# Designing a minibinder for a hemerythrin-like protein

The target was a hemerythrin-like domain-containing protein from a Deltaproteobacteria bacterium.

Target sequence: MRKVMVARRNSIYPEYGSSRGMGFDGSAWVVRKIIDEHRALDRLFATTLEMLGGGGGSKRQIEDAFEELRKAMESHLGAEETLYFPTIWDLLPEFKDRLRAFIRAHHRFRGHVQEIAGLMESDEMEEATYVLEGLRLEFGRHERGEEDALRSLDQEILDGETK

Starting binder sequence: MTEKERLKEELKELADYFEKKLDEKPTVSELFAVINELRKEIMKIISNEDDDLELWEIVFKIFYSLWQRAEKLKEKREKKKR

Modelled complex:
């Protein structure tokens, strides 16, 4: 129940009129959303790998867990590319090289997710686990880079509000 | 026409279409749906373009421009209610 509710609360486009409204604090809302999504993805990686490593789930249960991870990953990457990255591109032009690196990383992640899906479909579960473990580590490093950039964005928004 | 030029044209056509929908003065709910629909369509076009910054700059400008217009529409509606 709580896991489902948390996933549903992570909509990228909140309704107008909420305390998190799109207008005057929308960038601050983006920062909170990205960090929350990183933590949710961390949990989905851990859950899926625990099933694979411990033998605690059927193949169908493992595939269901991975599908949840796949959907959350694509939703998250898309949100960053359509909301977070455009804001950085405009407000923090010194970060353009970092954005290029983030975009390249996103492309690699999508490739790895598709590779893992194919391996599971072919019942190559040991290789799927190996690729997923690598993806988890690479994604963790990527999250730290993005969260560092989020600090600069949050400060720029706060400075703009007082001007 | 090269594949890159075709993708640029598709992005511009999408942006024009969704800008017209914003000119129709959507309700708050319709505005949210328009932005979500645009997001989905753009991702179909560029999800396989890894670091072509020329294409990504177009995408970033589209979303930033629409974000700013949505803010102005929200402000205008709040003033009208007063």
């Amino acid at each position: 129940m709580r896991k489902v509710m948390v996933a549903r609360r992570n909509s990228i486009y909140p309704e107008y009129g909420s305390s998190r409204g799109m207008g005057f604090d929308g960038s601050a809302w983006v920062v909170r959303k990205i960090i929350d999504e990183h933590r949710a993805l961390d949990r989905l990686f851990a859950t899926t790998l625990e099933m694979l490593g411990g033998g605690g789930g059927s193949k169908r249960q493992i595939e269901d867990a991975f599908e949840e991870l796949r959907k959350a990953m694509e939703s998250h990457l898309g949100a960053e590319e359509t909301l977070y990255f455009p804001t950085i591109w405009d407000l923090l032009p010194e970060f353009k090289d970092r954005l290029r690196a983030f975009i390249r990383a996103h492309h690699r992640f999508r490739g790895h997710v598709q590779e893992i899906a194919g391996l599971m479909e072919s019942d190559e579960m040991e290789e799927a686990t190996y690729v997923l473990e690598g993806l988890r580590l690479e994604f963790g490093r990527h999250e730290r880079g993005e969260e560092d950039a989020l600090r600069s964005l949050d400060q720029e928004i706060l400075d703009g509000e007082t001007k | 026409m090269t594949e890159k030029e075709r993708l640029k044209e598709e992005l511009k056509e999408l942006a024009d279409y969704f800008e017209k929908k914003l000119d129709e003065k959507p309700t708050v709910s319709e505005l949210f749906a328009v932005i979500n629909e645009l997001r989905k369509e753009i991702m179909k076009i560029i999800s396989n373009e890894d670091d072509d910054l020329e294409l990504w700059e177009i995408v970033f400008k589209i979303f930033y421009s629409l974000w700013q217009r949505a803010e102005k529409l929200k402000e205008k509606r709040e003033k009208k209610k007063r």

Every structure and binding outcome here came from computational prediction, not from measurement.

## The aromatic face of helix 3

The first candidate, F63T, changed a binder phenylalanine that rested against the target's T82 and P86. It scored below the parent sequence, and the binder could no longer be placed reliably on the target. Threonine is small, polar and less suited to a helix, so it probably could not replace the ring's broad nonpolar surface.

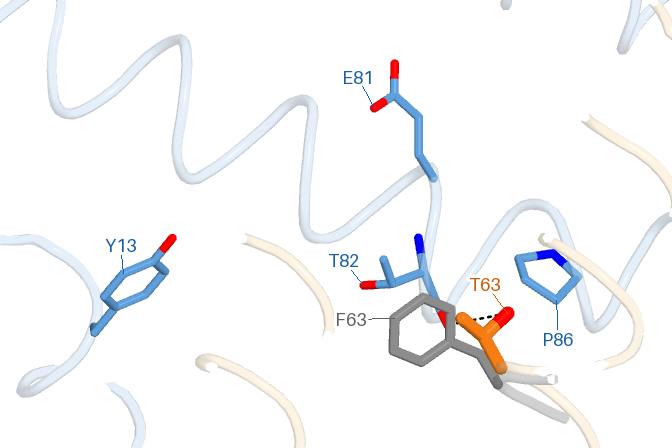
F63T near target Y13, E81, T82 and P86, with the old side chain gray, the new one orange and target residues blue. These views use one predicted model apiece and draw its polar contacts as dashes; only those that persist from model to model count as bonds in the text.

F60I altered a ring one turn earlier in the binder's third helix, nestled among target F85, P86, W89 and I103. Predicted affinity fell sharply, and no trustworthy binding arrangement emerged. Isoleucine is also hydrophobic, which suggests that this patch needed the size and flat shape of the ring as well.

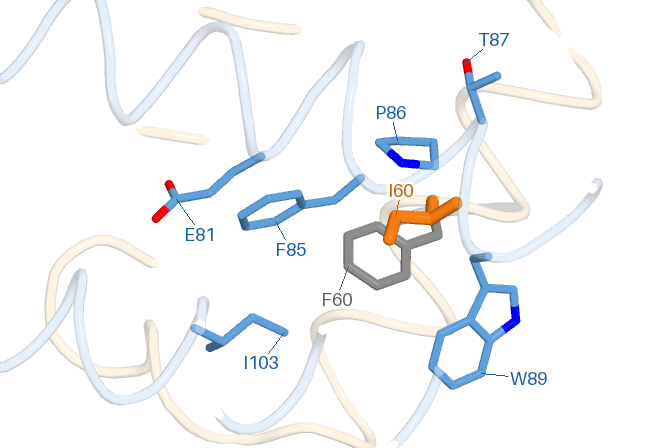
F60I overlaid on the earlier pose, with target E81, F85, P86, T87, W89 and I103.

E71K reversed a charge farther along the helix, where the glutamate touched target G23. The change was predicted to be tolerated but offered no gain, so it was not kept. The lysine found no lasting partner, and the binder shifted, bringing its L53 against target W89 and drawing its Y64 off target T87. The G23 contact apparently mattered little.

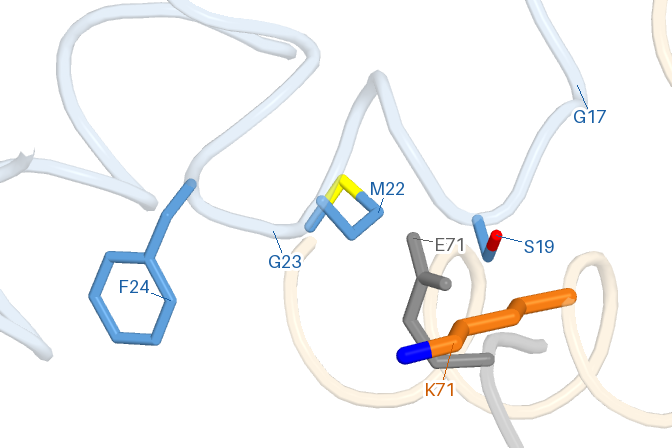
E71K beside target G17, S19, M22, G23 and F24.

## Helix 2 and the ends of helix 3

V28L lengthened a side chain in the binder's second helix that had no regular contact with the target. This was predicted to boost binding, and the candidate became the parent sequence. The leucine made no steady contact either, but the pose moved: binder D51 reached target R100 and binder L53 reached target W89, while binder F63 left target P86. Leucine favors helices more than valine does, so the benefit may have been indirect.

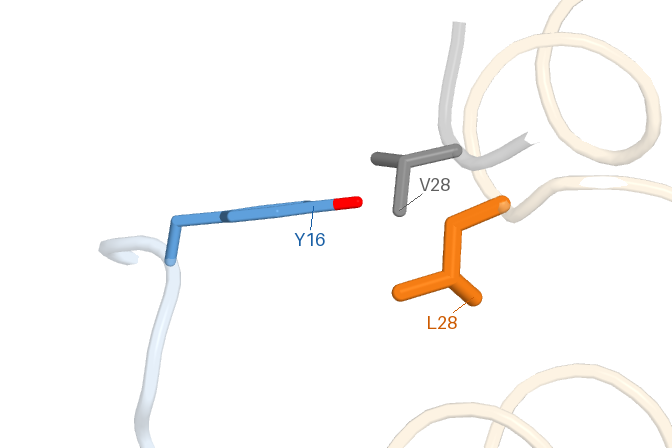
V28L near target Y16, with the old binder overlaid on the new pose.

L53I changed the branching of a helix 3 residue lying against target W89 and R100. Predicted affinity fell. Isoleucine kept both neighbors, but the binder shifted, its S47 lost a backbone hydrogen bond with target H107, and its D51 lost packing against target R100 and R104. Branching closer to the backbone may have disturbed the seating of the adjacent binder loop.

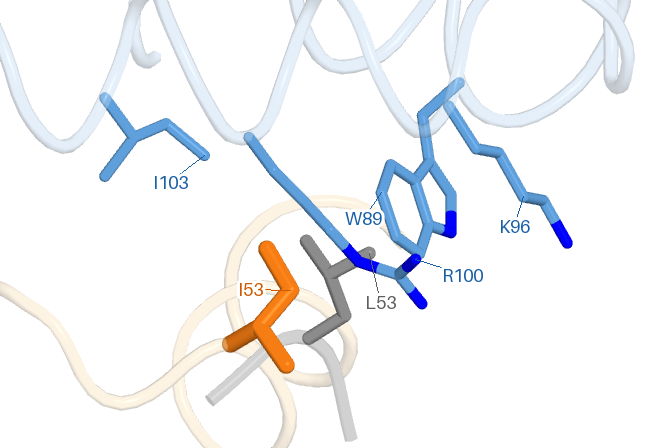
L53I among target W89, K96, R100 and I103.

E71A trimmed a glutamate that, in this parent sequence, only grazed target D25. The candidate scored level with the parent and was set aside. Alanine had no stable contact, and the hydrogen bond between binder S47 and target H107 disappeared as the pose moved. With lysine also tolerated, position 71 seemed to have little need for a negative charge.

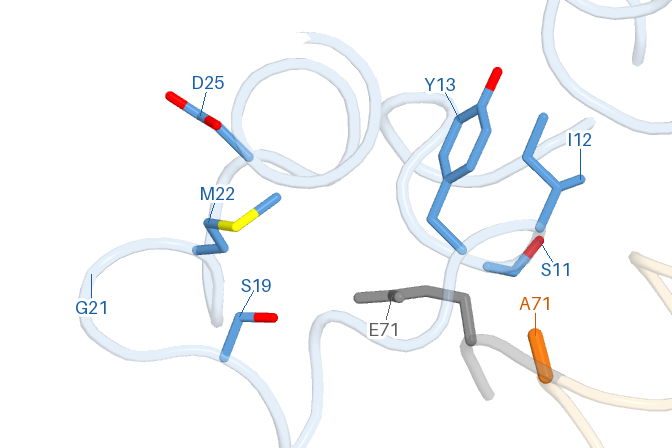
E71A with target S11, I12, Y13, S19, G21, M22 and D25.

Q68K put a positive charge on helix 3, replacing a glutamine with no consistent target partner. Predicted affinity held steady, and the glutamine stayed. Although the pose shifted, the lysine also found no partner, which probably explained its lack of effect.

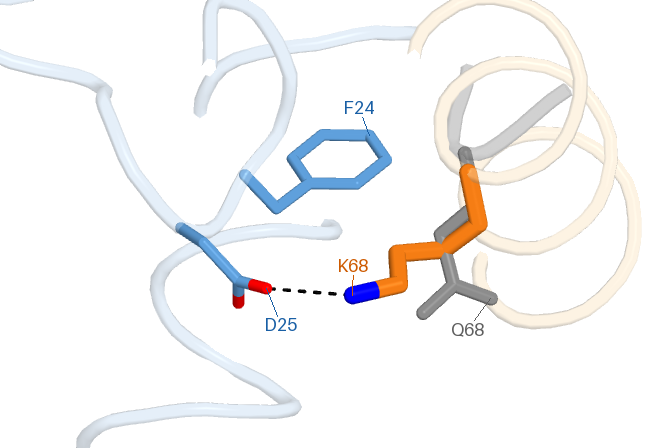
Q68K near target F24 and D25.

E78Y introduced an aromatic ring near the end of helix 3, where the glutamate did not engage the target. It was predicted to be neutral and was not adopted. The binder moved, but the tyrosine formed no persistent contact. A large side chain presumably adds little without a surface to cover.

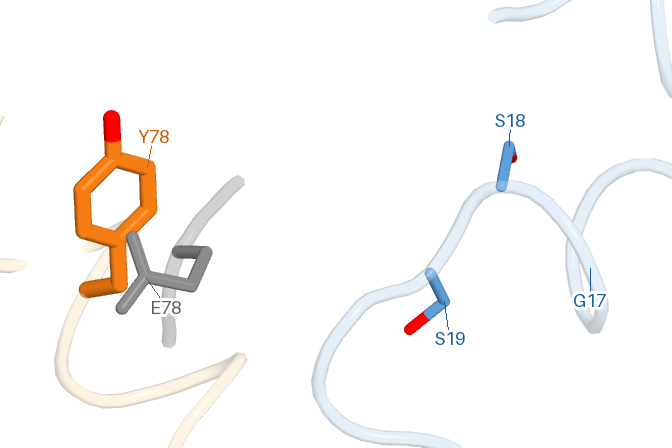
E78Y near target G17, S18 and S19.

Next door, R77K exchanged one basic residue for another at a position also lacking steady target contacts. The candidate scored about the same as the parent sequence, which was retained. Lysine stayed unengaged, while the shifted pose lost a salt bridge between binder R39 and target E74, suggesting that this ion pair was dispensable.

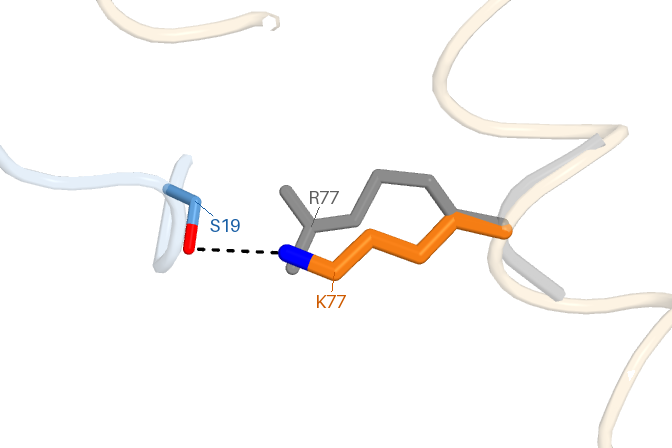
R77K near target S19, with the old binder overlaid on the new pose.

## Aromatic side chains near target D90 and Y13

Y64M replaced a binder tyrosine that lay against target P86 and D90 and hydrogen bonded to D90. It was predicted to be tolerated, without an advantage that would carry it forward. Methionine touched both residues but gave up the hydrogen bond. The binder's R39 salt bridge also went, as did packing of its D51 against target R100 and its L53 against target W89. Covering the surface near P86 seemed to matter more than supplying a hydroxyl group.

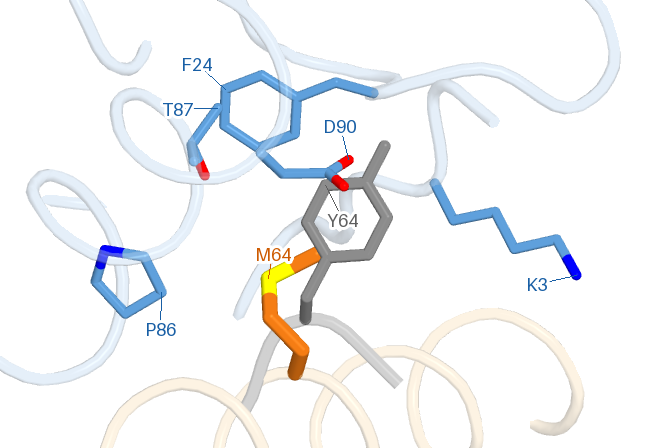
Y64M with target K3, F24, P86, T87 and D90.

F32L removed a ring from helix 2. The phenylalanine had touched target Y13 and P14 in the starting design but had no stable contact in the current parent sequence. Predicted binding was essentially unchanged, and F32 remained. Leucine likewise had no steady partner, and the salt bridge from binder R39 to target E74 was again absent. In this pose, the ring apparently contributed little.

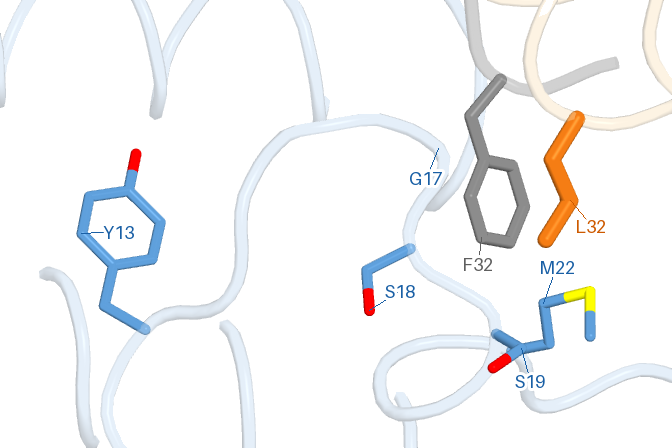
F32L near target Y13, G17, S18, S19 and M22.

## The binder loop and its flanking helices

D51Q neutralized an aspartate in the loop between helices 2 and 3. That residue touched target R100 and R104, with a backbone hydrogen bond to the former and a salt bridge to the latter. The change was predicted to diminish binding. Glutamine kept only the packing against R104, and a new contact between binder E71 and target M22 did not compensate. A negative charge probably suited this arginine-rich patch better than a neutral amide.

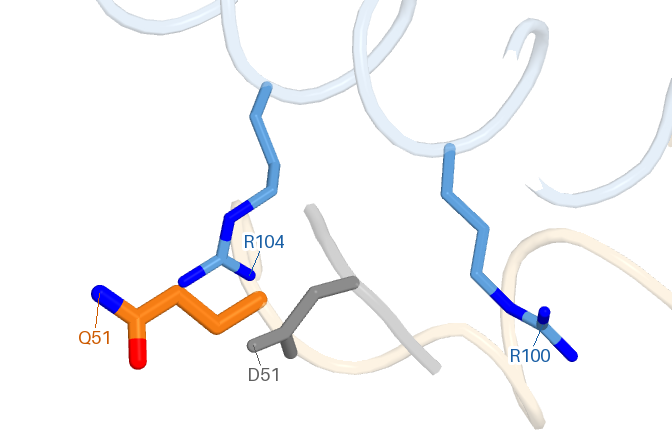
D51Q beside target R100 and R104.

R39H changed a helix 2 arginine that formed a salt bridge with target E74 and touched target G78 and T82, while lying close to the positively charged target R110. Predicted affinity rose greatly, and the candidate, carrying V28L/R39H, became the parent sequence. Histidine kept the T82 contact and hydrogen bonded to target E81. As the pose adjusted, binder I35 met target T82 and binder D50 met target R104, while binder D51 lost its packing against target R100 and R104. A shorter, largely neutral side chain probably relieved repulsion from R110 and fitted better beside E81, though these effects could not be separated.

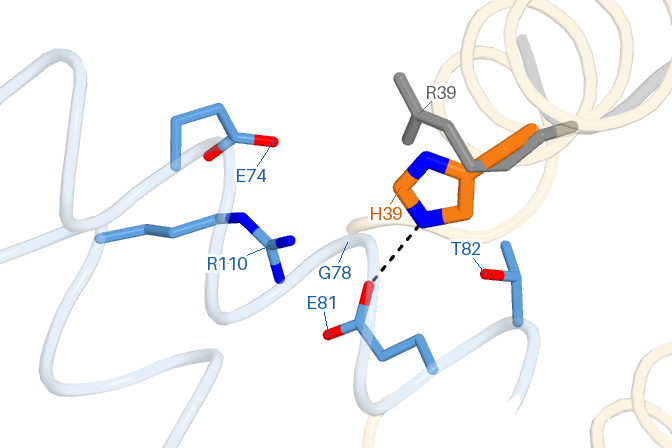
R39H with target E74, G78, E81, T82 and R110.

L53I was then tried in the new parent sequence, where the leucine still rested against target W89 and R100. Once more it scored below the parent. Isoleucine preserved those contacts, but the binder shifted, and its D51 replaced its D50 against target R104. The same result in two backgrounds suggested a real preference for leucine's shape in these models.

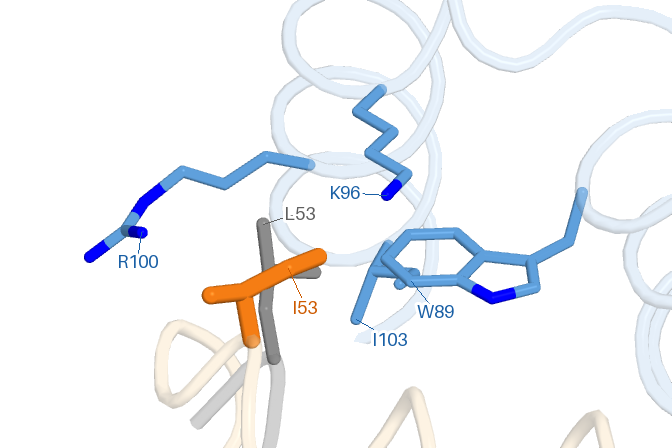
L53I in the new parent sequence, with target W89, K96, R100 and I103.

N48T altered a binder loop asparagine that only brushed target H107. Predicted affinity neither rose nor fell appreciably, so the change was dropped. Threonine had no lasting contact, and binder D51 regained its packing against target R100 and R104. That packing alone was evidently insufficient to improve the prediction.

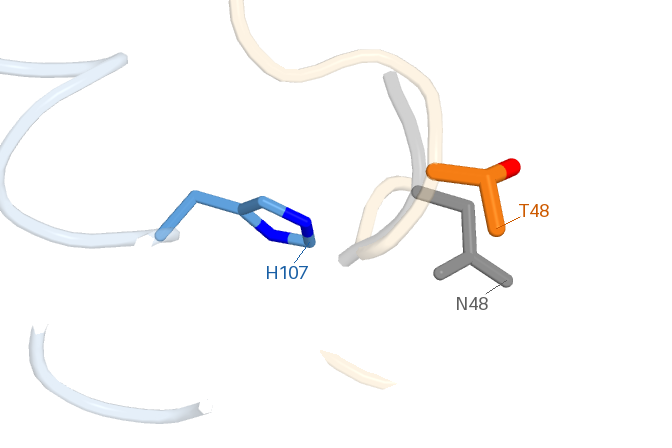
N48T beside target H107.

L53Q placed a polar amide where binder leucine met target W89 and R100. It was predicted to be severely damaging, and the complex could not be modelled with confidence. Together with the isoleucine results, this implied that the site needed both a nonpolar side chain and a suitable shape, probably to fit against the tryptophan ring and the arginine's hydrocarbon stem.

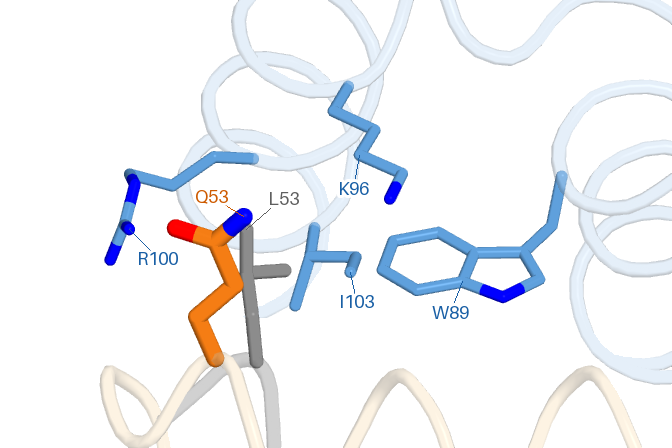
L53Q overlaid on the earlier pose, with target W89, K96, R100 and I103.

## What the predictions favored

The best design carried V28L/R39H. It scored far above the starting binder, and its interface was predicted with confidence.

Final binder sequence: MTEKERLKEELKELADYFEKKLDEKPTLSELFAVINELHKEIMKIISNEDDDLELWEIVFKIFYSLWQRAEKLKEKREKKKR

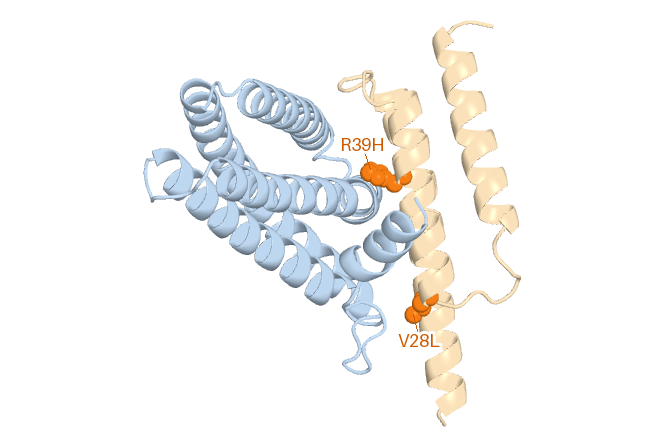
The final complex, with the target pale blue, the binder pale orange and the changed side chains as orange spheres.

The predictions favored a hydrophobic face on binder helix 3: phenylalanine at 60 against target F85, P86, W89 and I103, phenylalanine at 63 against target T82, and leucine at 53 against target W89 and R100. Binder W56 and W67 also made broad contacts but were never varied. Position 64 accepted either tyrosine or methionine over target P86 and D90.

On helix 2, the models preferred histidine at 39, hydrogen bonded to target E81, and leucine at 28, which touched target Y16 in the final complex. Aspartate was favored over glutamine at binder position 51, near target R100 and R104, although that comparison preceded R39H and D51 had no steady contact in the final model. Binder positions 32, 48, 68, 71, 77 and 78 were indifferent to the changes tried.

The predictions argued against replacing the rings at 60 and 63 with smaller, beta-branched residues, putting isoleucine or a polar side chain at 53, and keeping arginine at 39 beside the target's R110.